# Reshaping a nanobody interface against a DUF2188 protein

The target was a bacterial DUF2188 domain-containing protein.

Target sequence: MNRKVYDIAKGHDGEWKGTLRGASRPSVSAPTKAQALERTVEIAKNASLSQVVIHKENGVIQNERTYGADPRRFPG

Starting nanobody, numbered sequentially along its chain: QVQLQESGGGLVQPGGSLRLSCAASGDISRFFLLGWYRQSPGKQRELVATIDNDGETDHVYSVKGRFTISRENAKNAWYLQMNSLKPEDTGVYYCHAWDYDFRSSWGQGTQVTVSS

Structure prediction before any mutation:
């Protein structure tokens, strides 16, 4: 199963981007992290298997989540 | 499920100030991004400001310099200090949080009315 991985990070133009890993252009561009996150999560939930990785401005990973057919963390 | 409750709304004159509070029923360390949204009559709900788990803040252009988001982990709360209020700021203000499973939690809203 091919997993689509979207990275949310601040671009050089100051806008937050949601970019499919390996793509040359972002799928999402928004003025704030929250707006980029909302739009990217919406896209990711429509894929059969996907992951969203959110980065701080300094590039460090802040959080990540997998959607779709992959087993999720167990509730608890 | 953590419940969120806003307070601090009300009627204020243009140029005035209000401080909104969001109280959580549980430990807010479970959230990686806290925020405030607002909805004016006849408009879509819009983001106002966010603060993350390291205290990094972001504010939309229309409120930058006038509004300040802050958090108080020990009280399981976050705040929106609103200065230099304008009639355009009138609306229902909602607190919001993303948890580490990327689930949203919303408050019920508090009315802010800026009118002479």
């Amino acid at each position: 199963m091919n997993r689509k991985v979207y990275d949310i990070a601040k671009g050089h133009d100051g806008e937050w981007k949601g970019t499919l890993r390996g793509a040359s252009r972002p799928s999402v561009s928004a003025p704030t992290k929250a707006q980029a996150l909302e739009r990217t999560v919406e896209i990711a939930k429509n894929a059969s298997l996907s992951q969203v990785v959110i980065h701080k401005e300094n590039g460090v990973i802040q959080n990540e989540r997998t959607y779709g057919a992959d087993p999720r963390r167990f509730p608890g | 499920q953590v419940q969120l409750q806003e307070s601090g709304g009300g009627l204020v004159q243009p140029g005035g100030s209000l401080r909104l509070s969001c109280a959580a029923s549980g430990d807010i360390s479970r959230f990686f991004l806290l925020g405030w949204y607002r909805q004016s009559p006849g408009k879509q709900r819009e983001l106002v400001a966010t603060i993350d788990n390291d205290g990094e803040t972001d504010h939309v252009y229309s409120v930058k310099g006038r509004f300040t988001i802050s958090r108080e982990n020990a009280k399981n709360a976050w705040y929106l200090q609103m200065n230099s209020l304008k009639p355009e700021d009138t609306g229902v203000y909602y607190c919001h949080a993303w948890d580490y499973d990327f689930r949203s939690s919303w408050g019920q809203g508090t009315q802010v009315t800026v009118s002479s």

All structures and binding effects described here were predicted by computation, not measured.

## The CDR loops at the target surface

In trial 1, the F32->Y/F102->L variant was predicted to bind less avidly than the starting design. Binder F32, in CDR1, had packed against target L37, I54, Q62 and N63, and F102, in CDR3, against L37, V41, V52 and N63 through R65. The variant gave no reliable model of the complex. An added hydroxyl or a lost ring could each have suited this partly hydrophobic surface poorly. Neither mutation was kept.

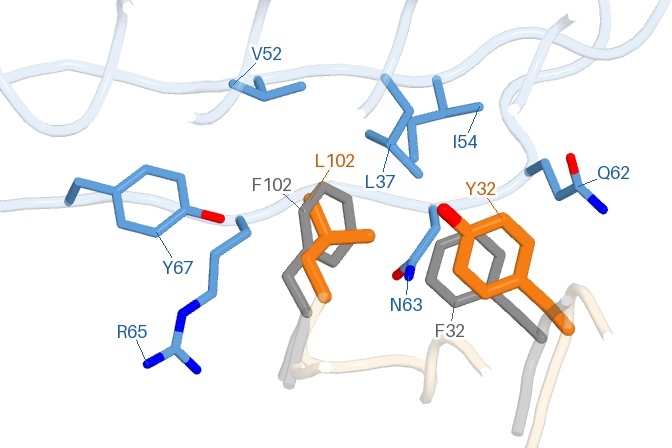
F32->Y and F102->L near target L37, V52, I54 and N63, with old side chains gray, new ones orange and target residues blue. These views use one predicted model apiece and draw its polar contacts as dashes; a bond that most other predictions lack is treated as absent in the text.

Trial 2 put F32->I/N53->P into the binder, and predicted affinity rose. I32 made fewer packing contacts than phenylalanine, but held on to target N63 and hydrogen-bonded through its backbone to Q62. In CDR2, N53 had only grazed target K56 and Q62, whereas proline rested against Q62. Binder L33 also reached target K33, although framework Y37 lost contact with target E38. Both new residues restrict backbone motion and may have steadied the loops. The pair became the running best.

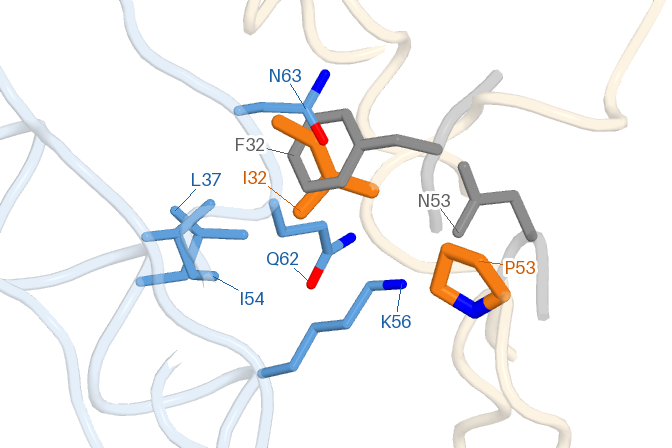
F32->I and N53->P beside target I54, K56, Q62 and N63.

With I32->L, in trial 3, the binder was expected to bind less avidly. Leucine packed against target Q62 but lost isoleucine's backbone hydrogen bond to it and the contact with N63, which binder Y100 now touched. Because the two residues are isomers, shape was the likely cause: branching next to the backbone may have positioned the loop better. I32 stayed.

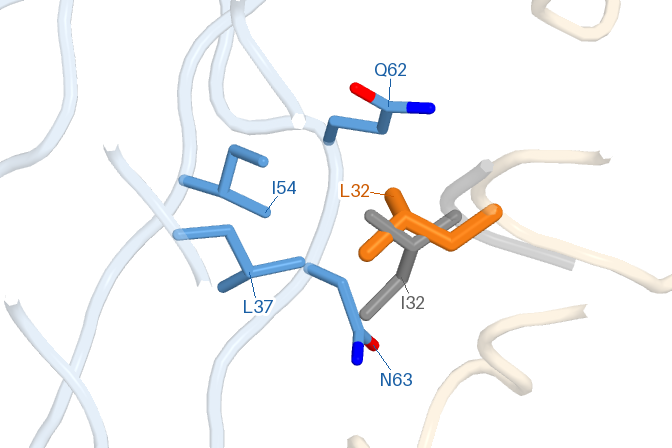
I32->L near target L37, I54, Q62 and N63.

Trial 4 placed I32->F/D54->N on the binder, and predicted binding fell far below the running best. No dependable pose emerged. The mutations removed the isoleucine that bonded to target Q62 and the CDR2 charge that paired with target K56. Since the starting design had accommodated F32, the lost salt bridge was a reasonable suspect, though it was not tested alone. Both were discarded.

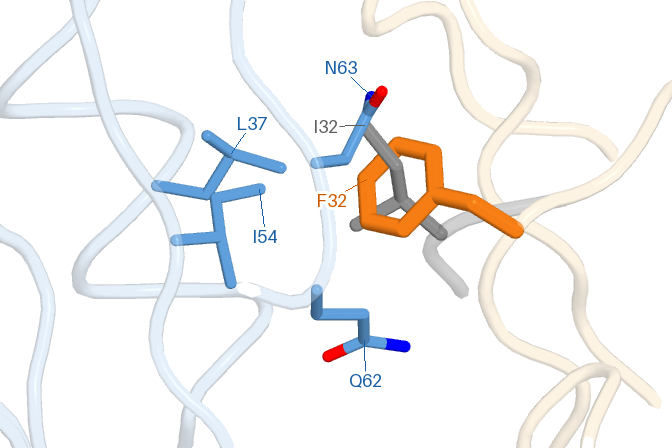
I32->F with target L37, I54, Q62 and N63.

The L33->F variant of trial 5 was likely to bind much less avidly than the running best. Binder L33, in CDR1, had lain against K33 and A34 of the target's helix, and with phenylalanine the binder could not be placed confidently. The rigid ring was probably too bulky for that space, so leucine remained.

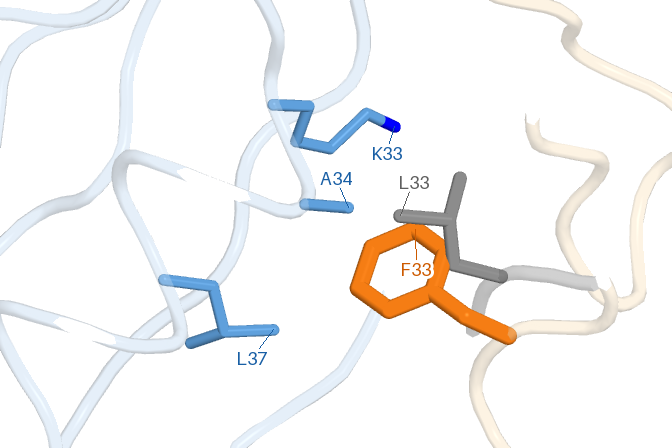
L33->F against target K33, A34 and L37.

When trial 6 introduced R30->Q/D52->Y/Y100->I, predicted affinity dropped sharply. Binder R30 had hardly reached target N63, D52 had formed a salt bridge with target K33, and the backbone of Y100 had bonded to N63. The variant's pose was uncertain. Losing the charge pair was the most obvious chemical cost, but the three effects could not be separated, and none of the mutations was retained.

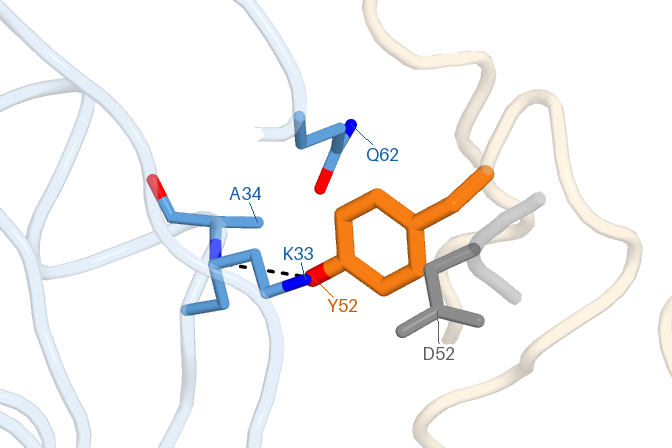
D52->Y near target K33, A34 and Q62.

## CDR2 and CDR3 around the target helix

With R30->N/T50->N/E56->Y, in trial 7, the binder was expected to bind far more avidly. In CDR2, E56 had placed a negative charge close to target E57. Tyrosine removed that pairing, packed against target W16, K33 and E57, and hydrogen-bonded to W16. T50 had only brushed target A34, whereas asparagine packed against it and bonded to its backbone. N30, in CDR1, made no lasting contact. Binder L33 and D52 also gained packing on target L37 and K33, respectively. Exchanging repulsion for aromatic packing plausibly helped, but the gain belonged to the set, and all three were carried forward.

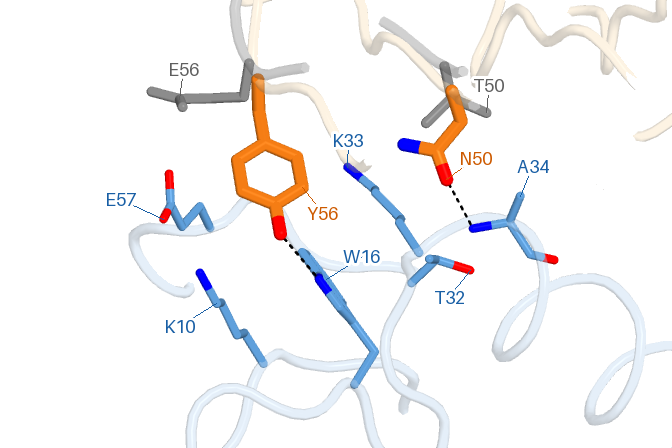
T50->N and E56->Y among target K10, W16, K33, A34 and E57.

Trial 8 put N50->Y/W98->Y on the binder, and computed binding was far down on the running best. N50 had fitted against target A34, while W98, in CDR3, had covered target L37, E38 and V41. No trustworthy pose was found. Crowding at the first position or thinner coverage of the helix at the second could have been responsible, and both mutations were dropped.

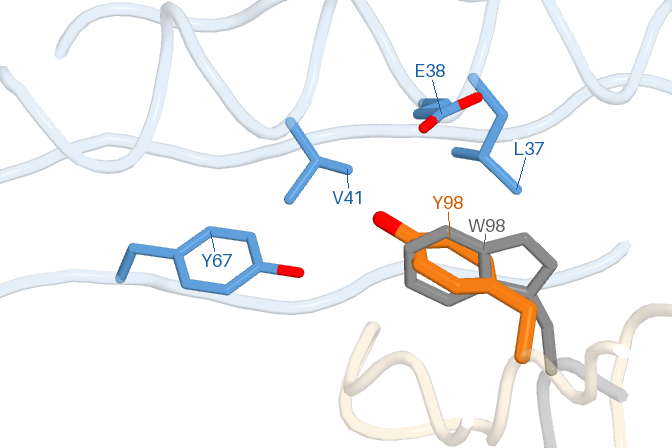
W98->Y near target L37, E38, V41 and Y67.

The F102->W variant of trial 9 was predicted to bind more avidly than the running best. Phenylalanine had been touching target L37, N63, E64 and R65. Tryptophan kept these contacts, extended to V41, V52 and I54, and hydrogen-bonded to the backbone of E64. The larger ring apparently filled the hydrophobic patch between helix and strands more fully, while its NH supplied a donor that phenylalanine lacks. W102 joined the running best.

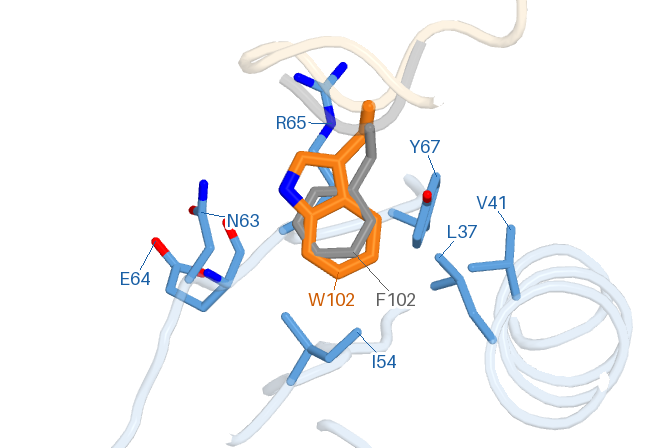
F102->W among target L37, V41, I54, E64 and R65.

## Position 50 and other CDR contacts

When N50->S was introduced in trial 10, predicted affinity held. Serine scarcely reached target A34 and lost the hydrogen bond to its backbone. Binder D52, P53 and Y56 each gave up a contact, while Y100 and W102 gained hydrogen bonds to target N63. The asparagine's bond therefore seemed dispensable, perhaps because these shifts compensated. With no advantage to serine, N50 was kept.

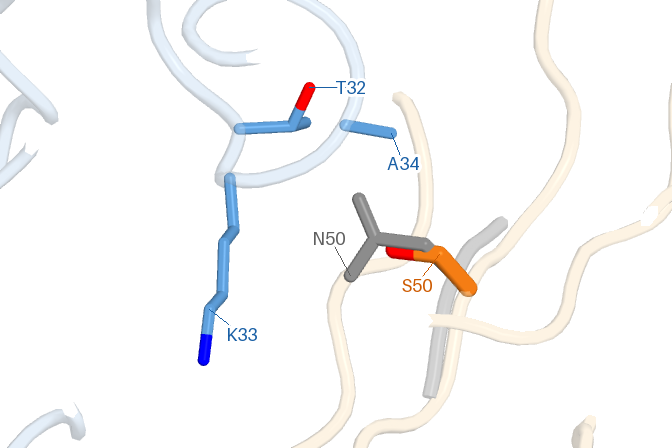
N50->S beside target T32, K33 and A34.

With N50->T/Y56->D/W102->F, in trial 11, the binder was expected to bind much less avidly. T50 barely met target A34. D56 lost the tyrosine's packing and its hydrogen bonds to target K10 and W16, and returned a negative charge to the vicinity of E57. F102 lost target V41, I54 and the bond to the E64 backbone. Packing by binder L33, D52 and P53 also diminished, and a salt bridge gained between binder D101 and target R65 evidently did not make up the difference. The running best stood.

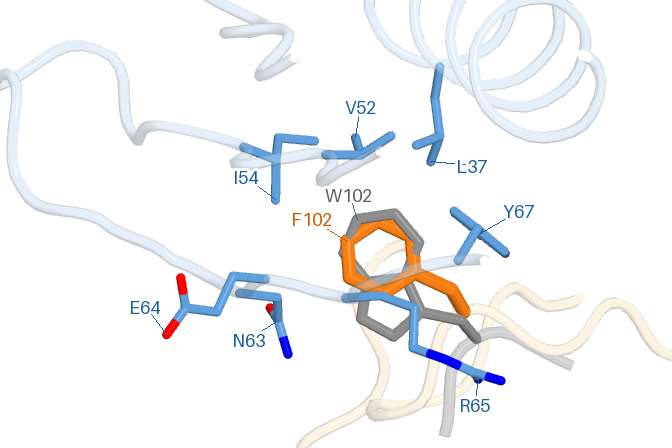
W102->F with target L37, V52, I54, E64 and R65.

In trial 12, N50->Q took predicted binding far below the running best. Glutamine carries the same amide as asparagine on a chain one carbon longer, yet the fit against target A34 gave way to an unreliable pose. Since serine had been tolerated, limited room was a likelier explanation than a missing hydrogen bond. The mutation was rejected.

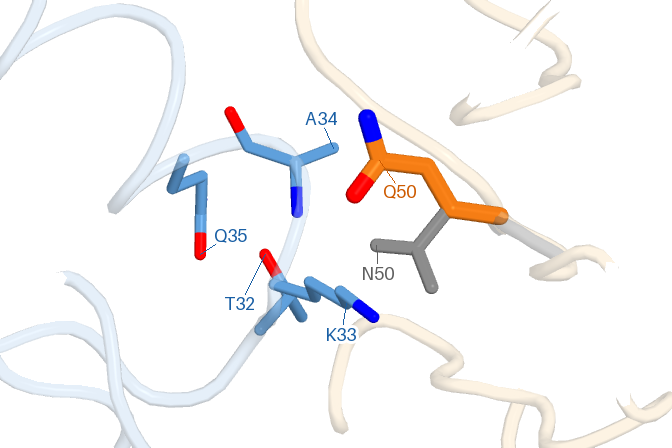
N50->Q laid onto the earlier design's pose, near target T32, K33, A34 and Q35.

The N50->Y variant of trial 13 was likely to bind far less avidly than the running best. Tyrosine packed against target T32, K33 and A34, and bonded to the backbone of K33 instead of A34. However, binder D52 lost its packing on K33, P53 left target Q62, and Y56 lost its bond to target K10. Serine had shed the same contacts without penalty, so they did not explain the drop. Excess bulk remained the simplest inference, and N50 stayed.

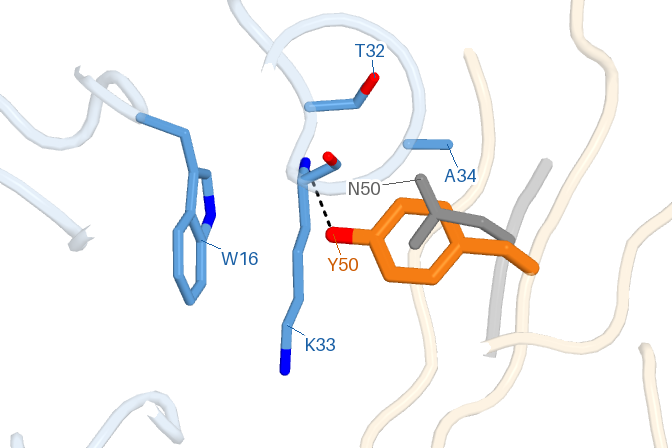
N50->Y near target W16, T32, K33 and A34.

When trial 14 introduced L33->F/P53->A/Y100->H, predicted affinity fell steeply. Binder L33 had packed against target K33, A34 and L37, P53 had rested on target Q62, and Y100 had only skimmed target N63. The variant could not be positioned with confidence. L33->F had been very unfavorable alone and may have sufficed here, so little could be concluded about the other two. All three were set aside.

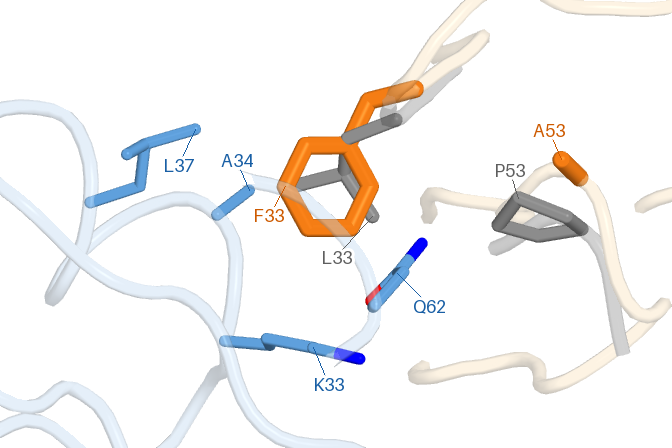
L33->F and P53->A with target K33, A34, L37 and Q62.

With Y56->D/W102->F, in trial 15, the binder was expected to bind far less avidly. D56 lay against the like-charged target E57, without the tyrosine's contacts to K10, W16 and K33. F102 lost target L37, V41 and V52 and the bond to E64, although binder D58 gained a bond to target W16. A large loss thus did not require the N50->T of trial 11. As the difference at position 102 alone had been more moderate in trial 9, the aspartate probably contributed too. Y56 and W102 were retained.

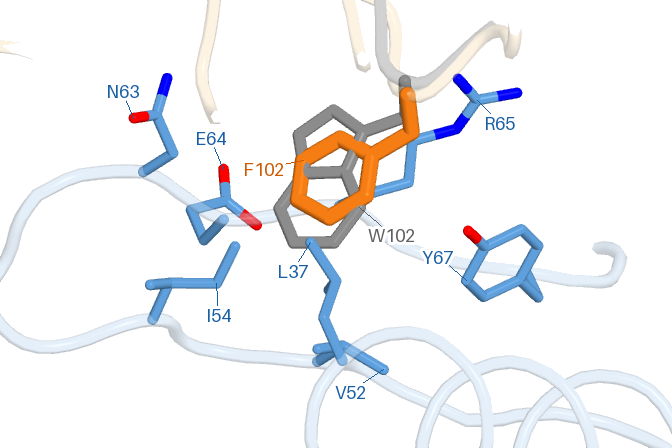
W102->F near target L37, V52, I54, E64 and R65.

## CDR2 facing target K33 and Q62

Trial 16 placed D52->F on the binder, and computed binding was far down on the running best. Aspartate had both packed against target K33 and paired with its charge, whereas phenylalanine yielded no credible pose. Together with trial 6, this suggested that the site needed a small acidic residue, although lost charge and added bulk could not be distinguished. D52 remained.

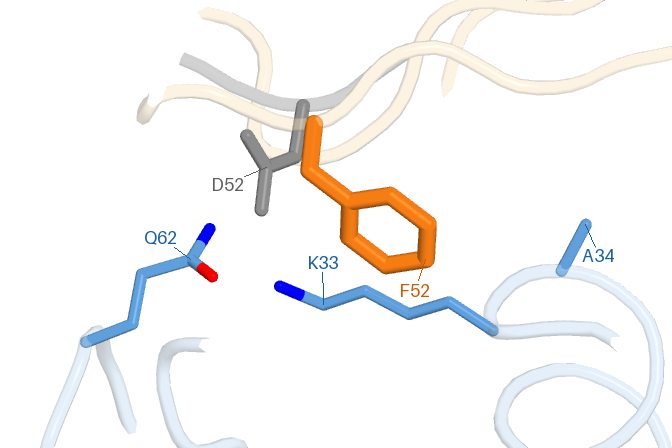
D52->F laid onto the earlier design's pose, beside target K33, A34 and Q62.

The P53->S variant of trial 17 was predicted to bind about as well as the running best. Serine replaced proline's packing on target Q62 with a hydrogen bond, and binder Y100 and W102 gained bonds to target N63. Either way of meeting Q62 seemed adequate, implying that proline's rigidity was not essential. P53 was left in place.

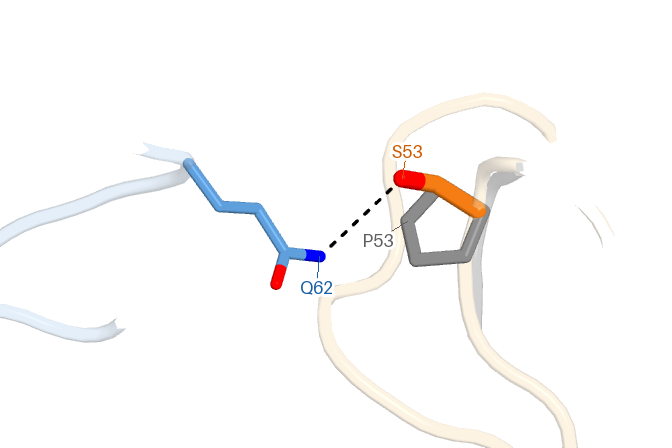
P53->S beside target Q62.

## What the target favored

The best design overall came from trial 9. It carried R30->N/F32->I/T50->N/N53->P/E56->Y/F102->W, had a confidently modelled interface, and was predicted to bind far more avidly than the starting nanobody.

Final sequence: QVQLQESGGGLVQPGGSLRLSCAASGDISNFILLGWYRQSPGKQRELVANIDPDGYTDHVYSVKGRFTISRENAKNAWYLQMNSLKPEDTGVYYCHAWDYDWRSSWGQGTQVTVSS

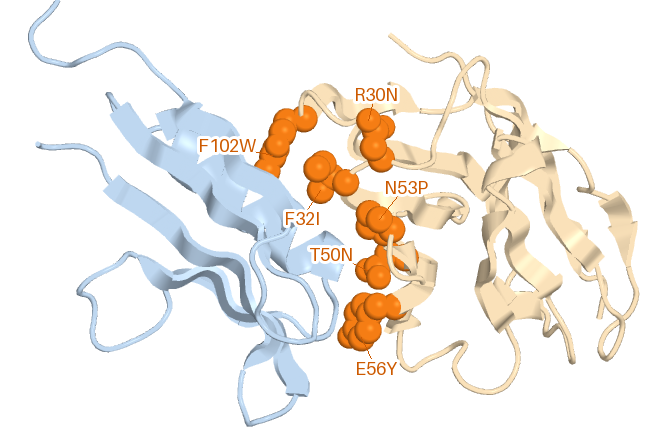
The whole final complex, with the target pale blue, the binder pale orange and side chains that differ from the start as orange spheres.

The predictions favored broad aromatic coverage of the target's hydrophobic patch at L37, V41, V52 and I54, supplied by binder W102 with W98 alongside. Nearby, they preferred aliphatic residues of particular shape: isoleucine over leucine at binder position 32, and leucine over phenylalanine at 33.

In CDR2, the favored design paired D52 and D54 with target K33 and K56, with firmer evidence for D52, and set Y56 against target W16, K33 and E57. Position 50, facing target A34, suited a small polar residue such as asparagine or serine, and position 53 accepted proline or serine. The predictions argued against a negative charge near target E57, long or bulky side chains at binder position 50, and aromatic rings at 33 or 52.